# Side-chain swaps in a minibinder against a barstar domain protein

The surface covered by the binder comprised two stretches of a bacterial barstar (barnase inhibitor) domain-containing protein. One was a short loop leading into an aspartate-rich helix. The other was a partly hydrophobic loop, flanked by helices bearing aromatic and basic side chains.

Target sequence: MTYARAVVESARFELDGRRVTGIASFYDELNRALMPNEEWTLGASLDALDDLLYGGIGELAEVTSPIIVMRHHERVREALGVAATRAYYLQKLSHPEVFHVERFRRQLAELDAGRGPTYFDTVCEVFAGHPNVRLVLD

Starting sequence of the 66-residue minibinder: MEKKERRELIRKIRKLLRTMKFTEEDNKALEELMGMEFIPGDLDVSDKSDEMLVKLYDKLEEIKKR

In silico complex, binder last:
């Protein structure tokens, strides 16, 4: 018996913030929830997140207007907070021949001034760039 | 490089990375180019310098043509 592929208008997917302790584990949780039936895994990068949310990949491939619920979102906010973000920017800034340092210098200065963005804020901005995807912070 | 041009180059690189297959030798060459470990599914493109984007694009096109 061949399973027919169904395209649905909306579906709800949950990310468990209790599993998120840093940037790497955030992407582990994305893979668990949104890539469970794929033979490959989504990379741990903002570009990979952007590609996932664009559609056609994993569980989102069959959903027109997905709702992604970030359960225990304060855990995620803390895990992707100032400390994790600062380390992320400093790593990029240590290799100016490889990375686009002008943006990271500005972002680091804003972070140190207490104005963000944190990695969490940046993740939320990536979600906001995909209006058919609804991010719910629960 | 102009902001519009940079964005278009990033789009091209992302498409190539998504659609190409890489040998072990390809991975090694890309690691040498970038000075960092290359894992095909784990590469952030938008955080690269203009110079690195051009080098990466040229290398990917070279690999594609073989």
């Amino acid at each position: 018996m061949t399973y027919a592929r169904a395209v649905v208008e909306s579906a709800r997917f949950e990310l468990d913030g209790r599993r998120v302790t840093g940037i790497a584990s955030f992407y582990d949780e994305l893979n668990r929830a949104l890539m469970p039936n794929e033979e490959w895994t989504l990379g741990a990068s903002l570009d990979a997140l952007d590609d996932l949310l664009y559609g056609g990949i994993g569980e989102l491939a069959e959903v027109t207007s997905p709702i992604i619920v970030m359960r225990h979102h304060e855990r995620v906010r803390e895990a992707l907070g100032v400390a994790a973000t600062r380390a992320y920017y400093l790593q990029k800034l240590s290799h100016p021949e490889v990375f686009h340092v002008e943006r990271f210098r500005r972002q680091l200065a804003e972070l140190d001034a207490g104005r963000g963005p944190t990695y969490f804020d940046t993740v939320c901005e990536v979600f906001a760039g995909h209006p058919n995807v609804r991010l719910v912070l629960d | 490089m102009e902001k519009k041009e940079r964005r278009e180059l990033i789009r091209k690189i992302r498409k190539l990375l998504r659609t190409m297959k890489f040998t072990e030798e390809d991975n090694k060459a890309l690691e040498e180019l970038m000075g960092m470990e290359f894992i095909p599914g784990d590469l952030d493109v938008s955080d690269k310098s203009d110079e690195m984007l051009v080098k990466l694009y040229d290398k990917l096109e070279e690999i594609k043509k073989r």

All structures and effects on binding described here were computed rather than measured. Each trial made one or two swaps in the running best, initially the starting binder.

## Trial 1: proline in place of Asp44

Proline replaced the binder's loop residue Asp44, whose contacts were unknown because the starting design could not be placed reliably on the target. Predicted binding was weaker, and the swap was dropped. The variant's placement was also uncertain, so no contacts explained the result.

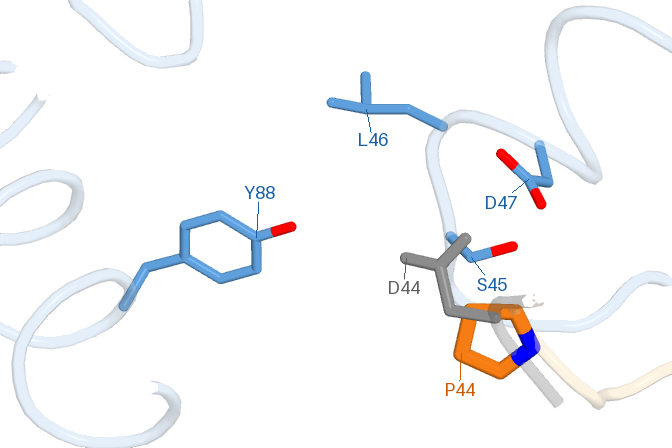
Proline (orange) in place of binder Asp44 (gray), with target Ser45, Leu46, Asp47 and Tyr88 (blue). Throughout, dashed lines are the polar contacts of just the one model drawn; the text follows the consensus of the predictions, so the two can differ.

## Trial 2: phenylalanine in place of Ser49

Binder Ser49, another loop residue without established partners, became phenylalanine. This swap was expected to reduce affinity, and serine stayed. The binder still lacked a dependable position, leaving the cause unclear.

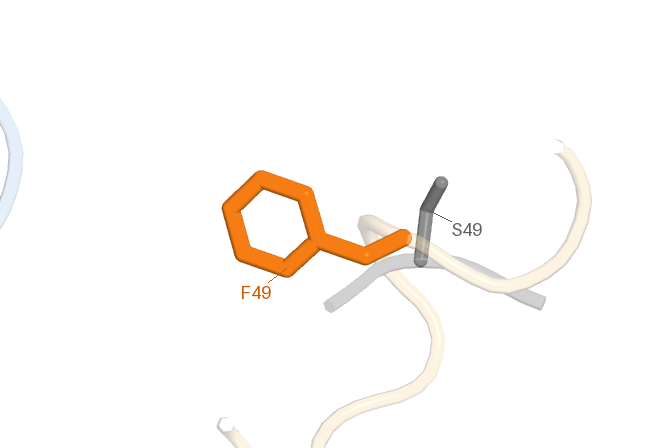
Phenylalanine in place of binder Ser49, with the old binder laid onto the new pose and no target residue near enough to draw.

## Trial 3: asparagine in place of Ser49

The same serine, its contacts still undefined, was exchanged for asparagine. By the model, this variant was more likely to bind, and it became the running best.

The binder now had a well-defined placement. Its Asn49 side chain hydrogen-bonded to the backbone of target Pro96 and Glu97, while its main chain paired with that of target Val98. The amide probably anchored this loop by reaching farther than serine and offering polar groups that phenylalanine lacks.

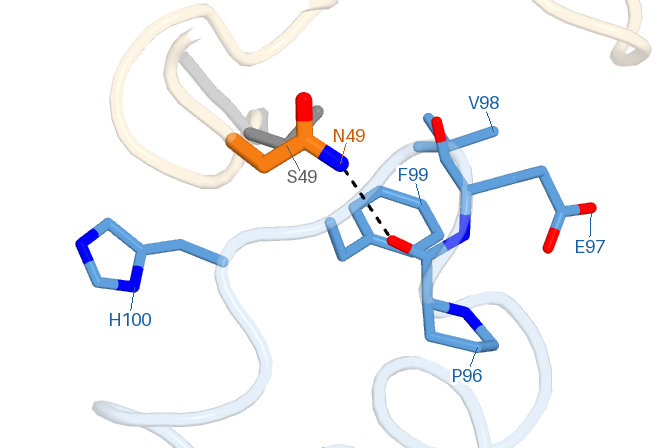
Asparagine in place of binder Ser49, with the target loop from Pro96 to His100.

## Trial 4: tryptophan in place of Asp47, tyrosine in place of Met52

Binder Asp47 became tryptophan, and Met52, in the third helix, became tyrosine. The aspartate, a loop residue, had formed a salt bridge with target Lys92, rested against Phe99 and Phe104, and paired backbones with His100. The methionine had only grazed target Glu97 and Val98.

Predicted binding was far weaker, and neither swap was kept. The binder lost its defined placement. Burdening a charged site with a bulky indole was a plausible cause, although the swaps were not separated.

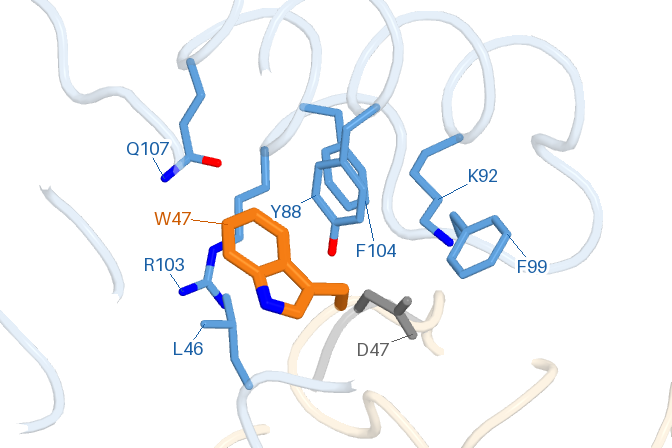
Tryptophan in place of binder Asp47, with target residues including Tyr88, Lys92, Phe99, Arg103 and Phe104.

## Trial 5: valine in place of Ile13, threonine in place of Val45

Valine replaced binder Ile13, which had no persistent target contact from the first helix. Threonine replaced loop residue Val45, whose backbone had hydrogen-bonded to target Asp47. The pair was predicted to strengthen binding and was carried forward.

Val13 likewise found no lasting partner, Thr45 kept the backbone bond, and binder Met36 gained contact with target Phe99. Threonine may have suited these polar surroundings better, but neither swap could be credited alone.

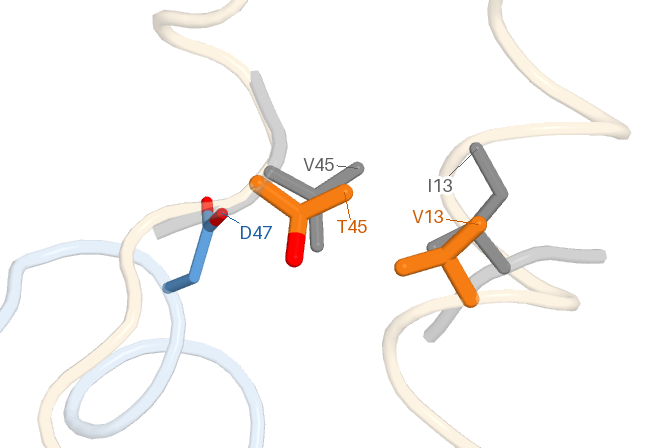
Threonine in place of binder Val45 and valine in place of Ile13, with target Asp47.

## Trial 6: tyrosine in place of Gly41, asparagine in place of Lys48

In the binder's loop, Gly41 became tyrosine and Lys48 became asparagine. The glycine had shared a backbone hydrogen bond with target Gly43, and the lysine had lain against target Val98 and Phe99.

The model rated this variant much less likely to bind, and it was discarded. No reliable arrangement remained. The loop may have needed glycine's conformational freedom, lysine's long aliphatic stem, or both.

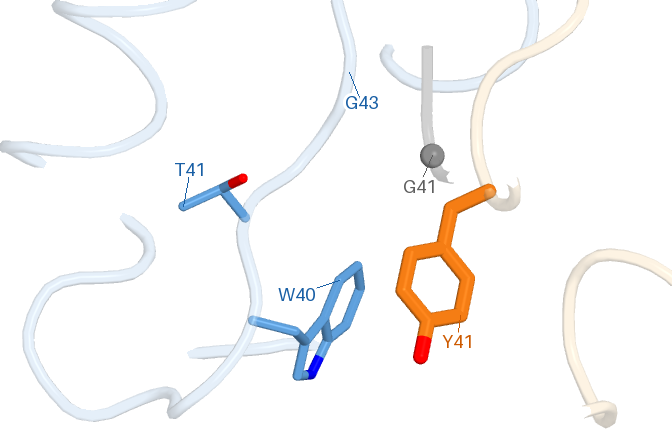
Tyrosine in place of binder Gly41, with target Trp40, Thr41 and Gly43.

## Trial 7: leucine in place of Lys48

Binder Lys48, which touched target Val98 and Phe99, was changed to leucine. The swap was expected to enhance affinity greatly and joined the running best.

Leu48 lay against target Phe99, and contacts shifted elsewhere. Binder Arg14 met target Asp50, binder Asp44 met target Leu46, and the binder's Gly41 backbone bonded to target Ser45. Target Asp47 lost its salt bridge with binder Arg14 and its hydrogen bond to the binder's Ser46 backbone. An uncharged, branched side chain probably suited the aromatic ring better and may have reseated the whole loop.

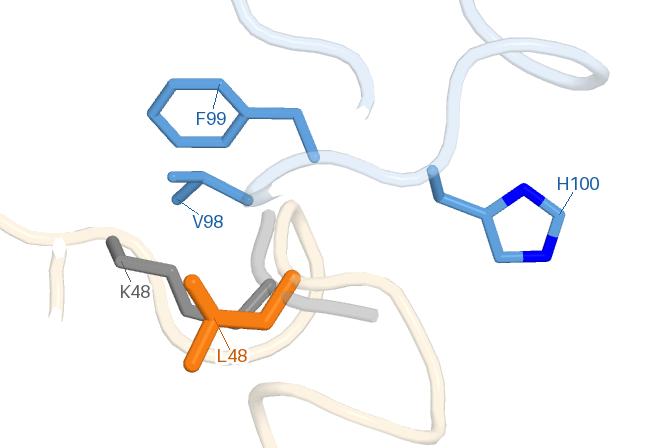
Leucine in place of binder Lys48, with target Val98, Phe99 and His100.

## Trial 8: asparagine in place of Asp42

Asparagine replaced binder Asp42, a loop residue that rested on target Ala44 and hydrogen-bonded to its backbone. Predicted binding was essentially unchanged, so aspartate was retained. Asn42 reproduced these interactions, suggesting that the negative charge mattered little here.

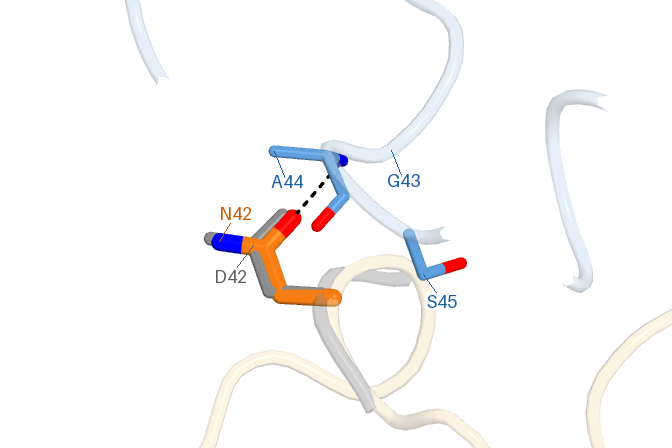
Asparagine in place of binder Asp42, with target Gly43, Ala44 and Ser45.

## Trial 9: phenylalanine in place of Leu43, leucine in place of Asp44

Binder Leu43, which only brushed target Ser45, Asp47 and Phe99, became phenylalanine, and its loop neighbour Asp44 became leucine. The aspartate had contacted target Ser45 and Leu46 and hydrogen-bonded to Tyr88 and the backbone of Leu46 and Asp47, despite the latter's like charge.

Together the swaps were predicted to weaken binding sharply and were rejected. The Phe43 backbone bonded to target Ser45, while Leu44 touched target Phe99 without any of aspartate's hydrogen bonds. Binder Arg14 and Met36 also lost contacts. Missing polar bonds may have been responsible, though the added phenyl ring could have contributed.

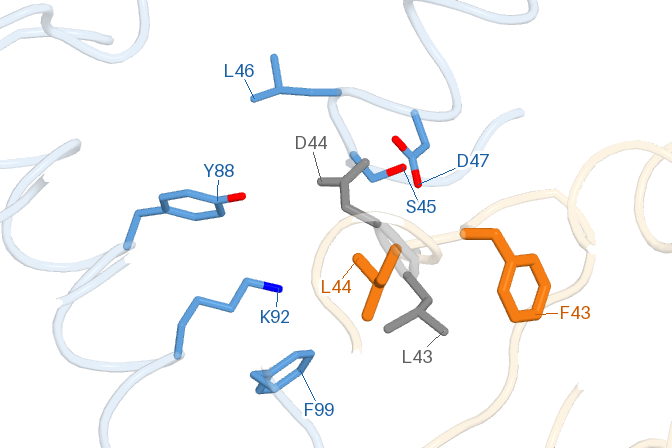
Leucine in place of binder Asp44 and phenylalanine in place of Leu43, with target residues including Ser45, Asp47, Tyr88 and Phe99.

## Trial 10: proline in place of Asp44

Proline was tried again at binder Asp44, which now hydrogen-bonded to the start of the target's acidic helix. Predicted binding was much weaker, and the running best stood.

Pro44 merely skimmed target Ser45, Asp47, Lys92 and Phe99. Binder Gly41 changed partners and Ser46 gained bonds to target Asp47, but binder Met36 left target His95 and Val98. Proline's side chain cannot hydrogen-bond, and its ring probably distorted the loop.

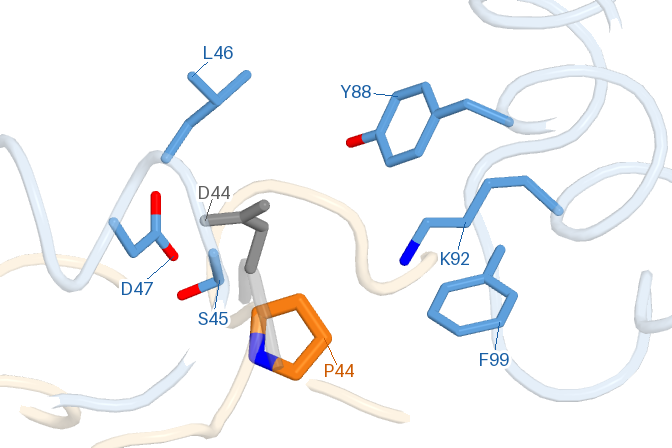
Proline in place of binder Asp44, with target Ser45, Leu46, Asp47, Tyr88, Lys92 and Phe99.

## Trial 11: tyrosines in place of Asn49 and Met52

Tyrosine replaced both binder Asn49 and Met52. The asparagine had bonded to the target backbone from Pro96 to Val98 and touched Val98 and Phe99, while the methionine had leaned on target Val98. A large reduction in affinity was expected, and both swaps were dropped.

Tyr49 lay along target Glu97 to His100, keeping the main-chain pairing but losing the side-chain hydrogen bonds. Tyr52 still met target Val98, and contacts elsewhere rearranged. Loss of the amide was a likely factor, although the effect of Tyr52 was never isolated.

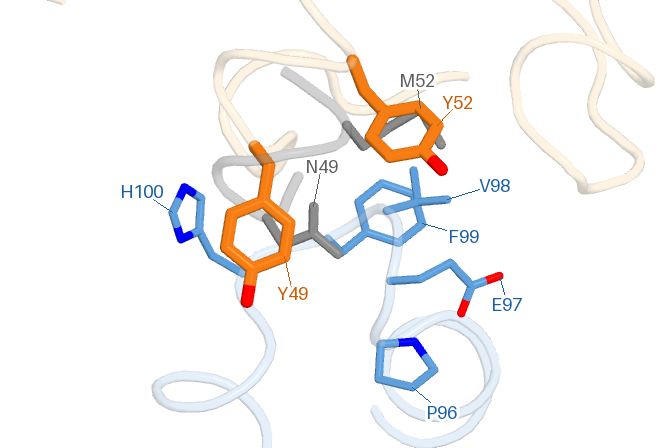
Tyrosines in place of binder Asn49 and Met52, with target Pro96 to His100.

## Trial 12: proline in place of Asp42

Binder Asp42, hydrogen-bonded to the backbone of target Ala44, became proline. By the model, the variant was far less likely to bind, and it was set aside.

Pro42 made only glancing contact with target Ala44 and Ser45. Binder Arg14 shifted from target Asp50 toward Asp47, and binder Met36 lost target His95. Because asparagine had been tolerated, the missing hydrogen bond or a constrained backbone seemed likelier causes than lost charge.

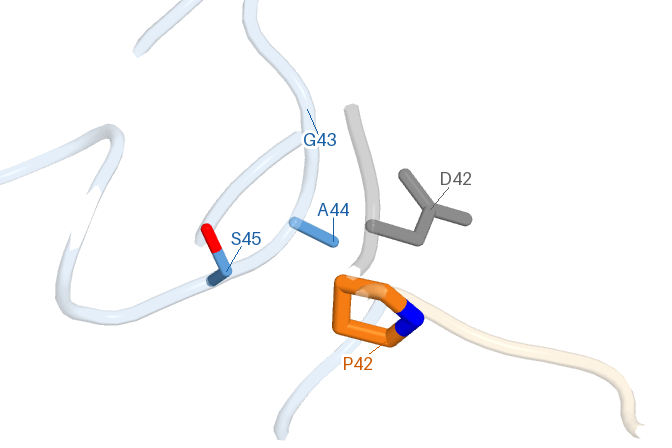
Proline in place of binder Asp42, with target Gly43, Ala44 and Ser45.

## Trial 13: threonine in place of Met36

Threonine replaced the binder's loop residue Met36, which nestled against target His95, Val98 and Phe99. The swap was predicted to weaken binding and was not kept. Thr36 made no lasting target contact, probably because it was too short to reach this patch.

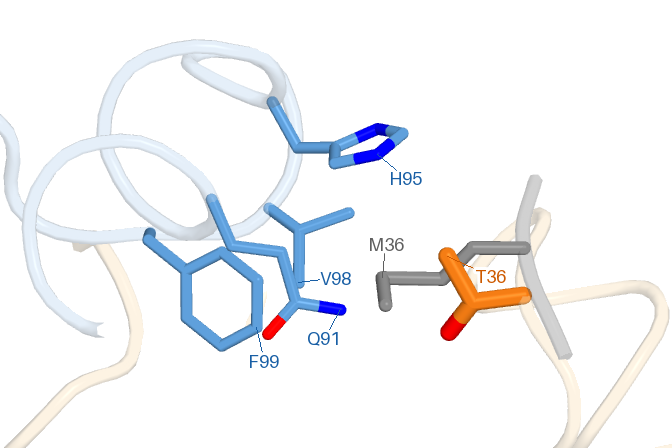
Threonine in place of binder Met36, with target Gln91, His95, Val98 and Phe99.

## Trial 14: valine in place of Leu43, asparagine in place of Asp44

Binder Leu43, only lightly engaged, became valine, while Asp44, bonded to target Tyr88 and the acidic helix, became asparagine. Predicted binding was weaker, leaving the running best unchanged.

Val43 grazed target Ser45 and Asp47, and Asn44 preserved aspartate's hydrogen bonds. However, binder Asp47 lost its salt bridge to target Lys92, which may have accounted for the decline.

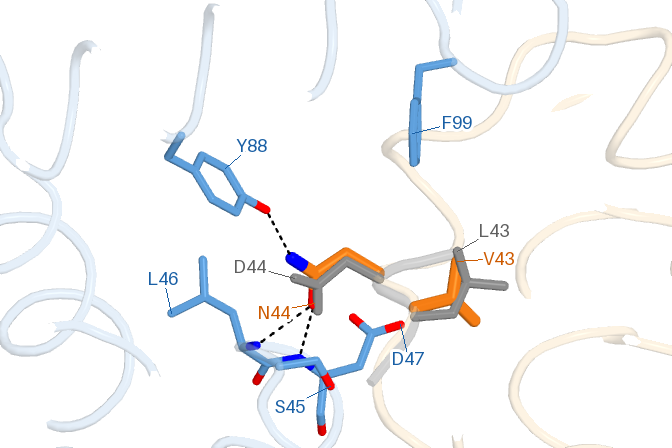
Asparagine in place of binder Asp44 and valine in place of Leu43, with target Ser45, Leu46, Asp47, Tyr88 and Phe99.

## Trial 15: asparagine in place of Asp44

Binder Asp44, whose hydrogen bonds held it near the like-charged target Asp47, was changed to asparagine on its own. Expected affinity stayed about the same, and aspartate remained.

Asn44 kept contact with target Leu46 and a bond to the backbone of target Asp47, but lost its other hydrogen bonds. Reduced repulsion and new interactions from binder Arg14 and Asn49 may have compensated. This pointed to Val43, alone or in combination, as the previous trial's liability.

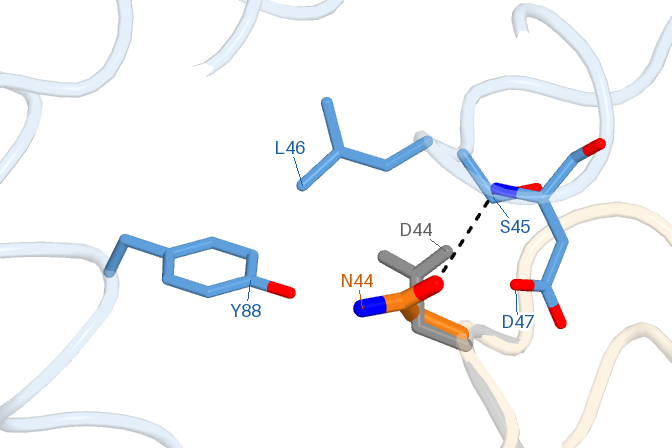
Asparagine in place of binder Asp44, with target Ser45, Leu46, Asp47 and Tyr88.

## Trial 16: arginine in place of Met36, leucine in place of Ser46

Arginine replaced binder Met36, which covered target His95, Val98 and Phe99. Leucine replaced binder Ser46, whose loop backbone bonded to target Arg103. The pair was expected to reduce affinity greatly and was discarded.

Arg36 found no stable target partner, whereas Leu46 kept the backbone bond and also pressed against Arg103. Lost hydrophobic contact at position 36 probably contributed, as with threonine, but leucine's share was unknown.

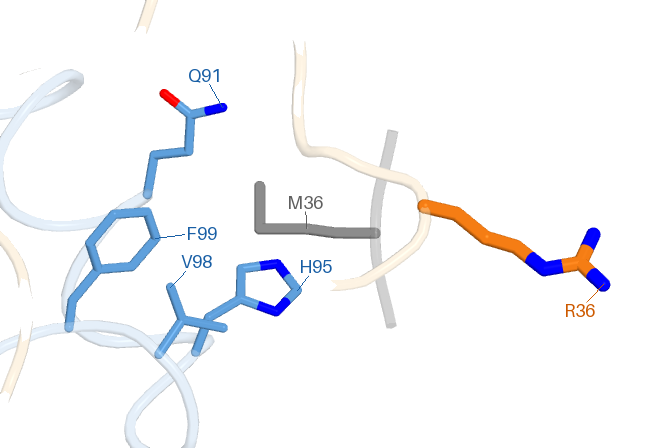
Arginine in place of binder Met36, with target Gln91, His95, Val98 and Phe99.

## Val13, Thr45, Leu48 and Asn49 together

The overall best design came from trial 7, with far stronger predicted binding than the start and a confidently modelled interface. It carried valine in place of Ile13, threonine in place of Val45, leucine in place of Lys48 and asparagine in place of Ser49.

Final sequence: MEKKERRELIRKVRKLLRTMKFTEEDNKALEELMGMEFIPGDLDTSDLNDEMLVKLYDKLEEIKKR

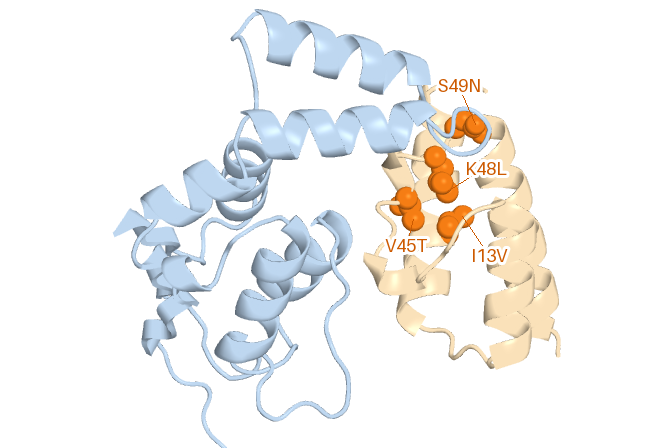
The final complex, with the target pale blue, the binder pale orange and the changed side chains as orange spheres.

## What the predictions favored

One long binder loop carried most of the interface. Facing the target loop around Val98 and Phe99, the predictions favored a backbone-binding amide at binder position 49, leucine at 48 and a long nonpolar side chain at 36. Binder Asp47 bridged to target Lys92 and Arg103, suggesting a preference for a small acidic residue there.

Near the target's acidic helix, binder positions 42 and 44 suited short hydrogen-bonding side chains, either aspartate or asparagine. Binder Thr45 bonded to target Asp47 through both backbone and side chain. From the binder's first helix, Arg14 formed salt bridges with target Asp50 and Asp51, and Arg18 with Asp51, although neither arginine was varied.

The predictions disfavored proline at binder positions 42 and 44, threonine at 36 and phenylalanine at 49. Paired swaps argued more tentatively for keeping Gly41 and Leu43, and against trading the loop's compact polar residues for bulky hydrophobic ones.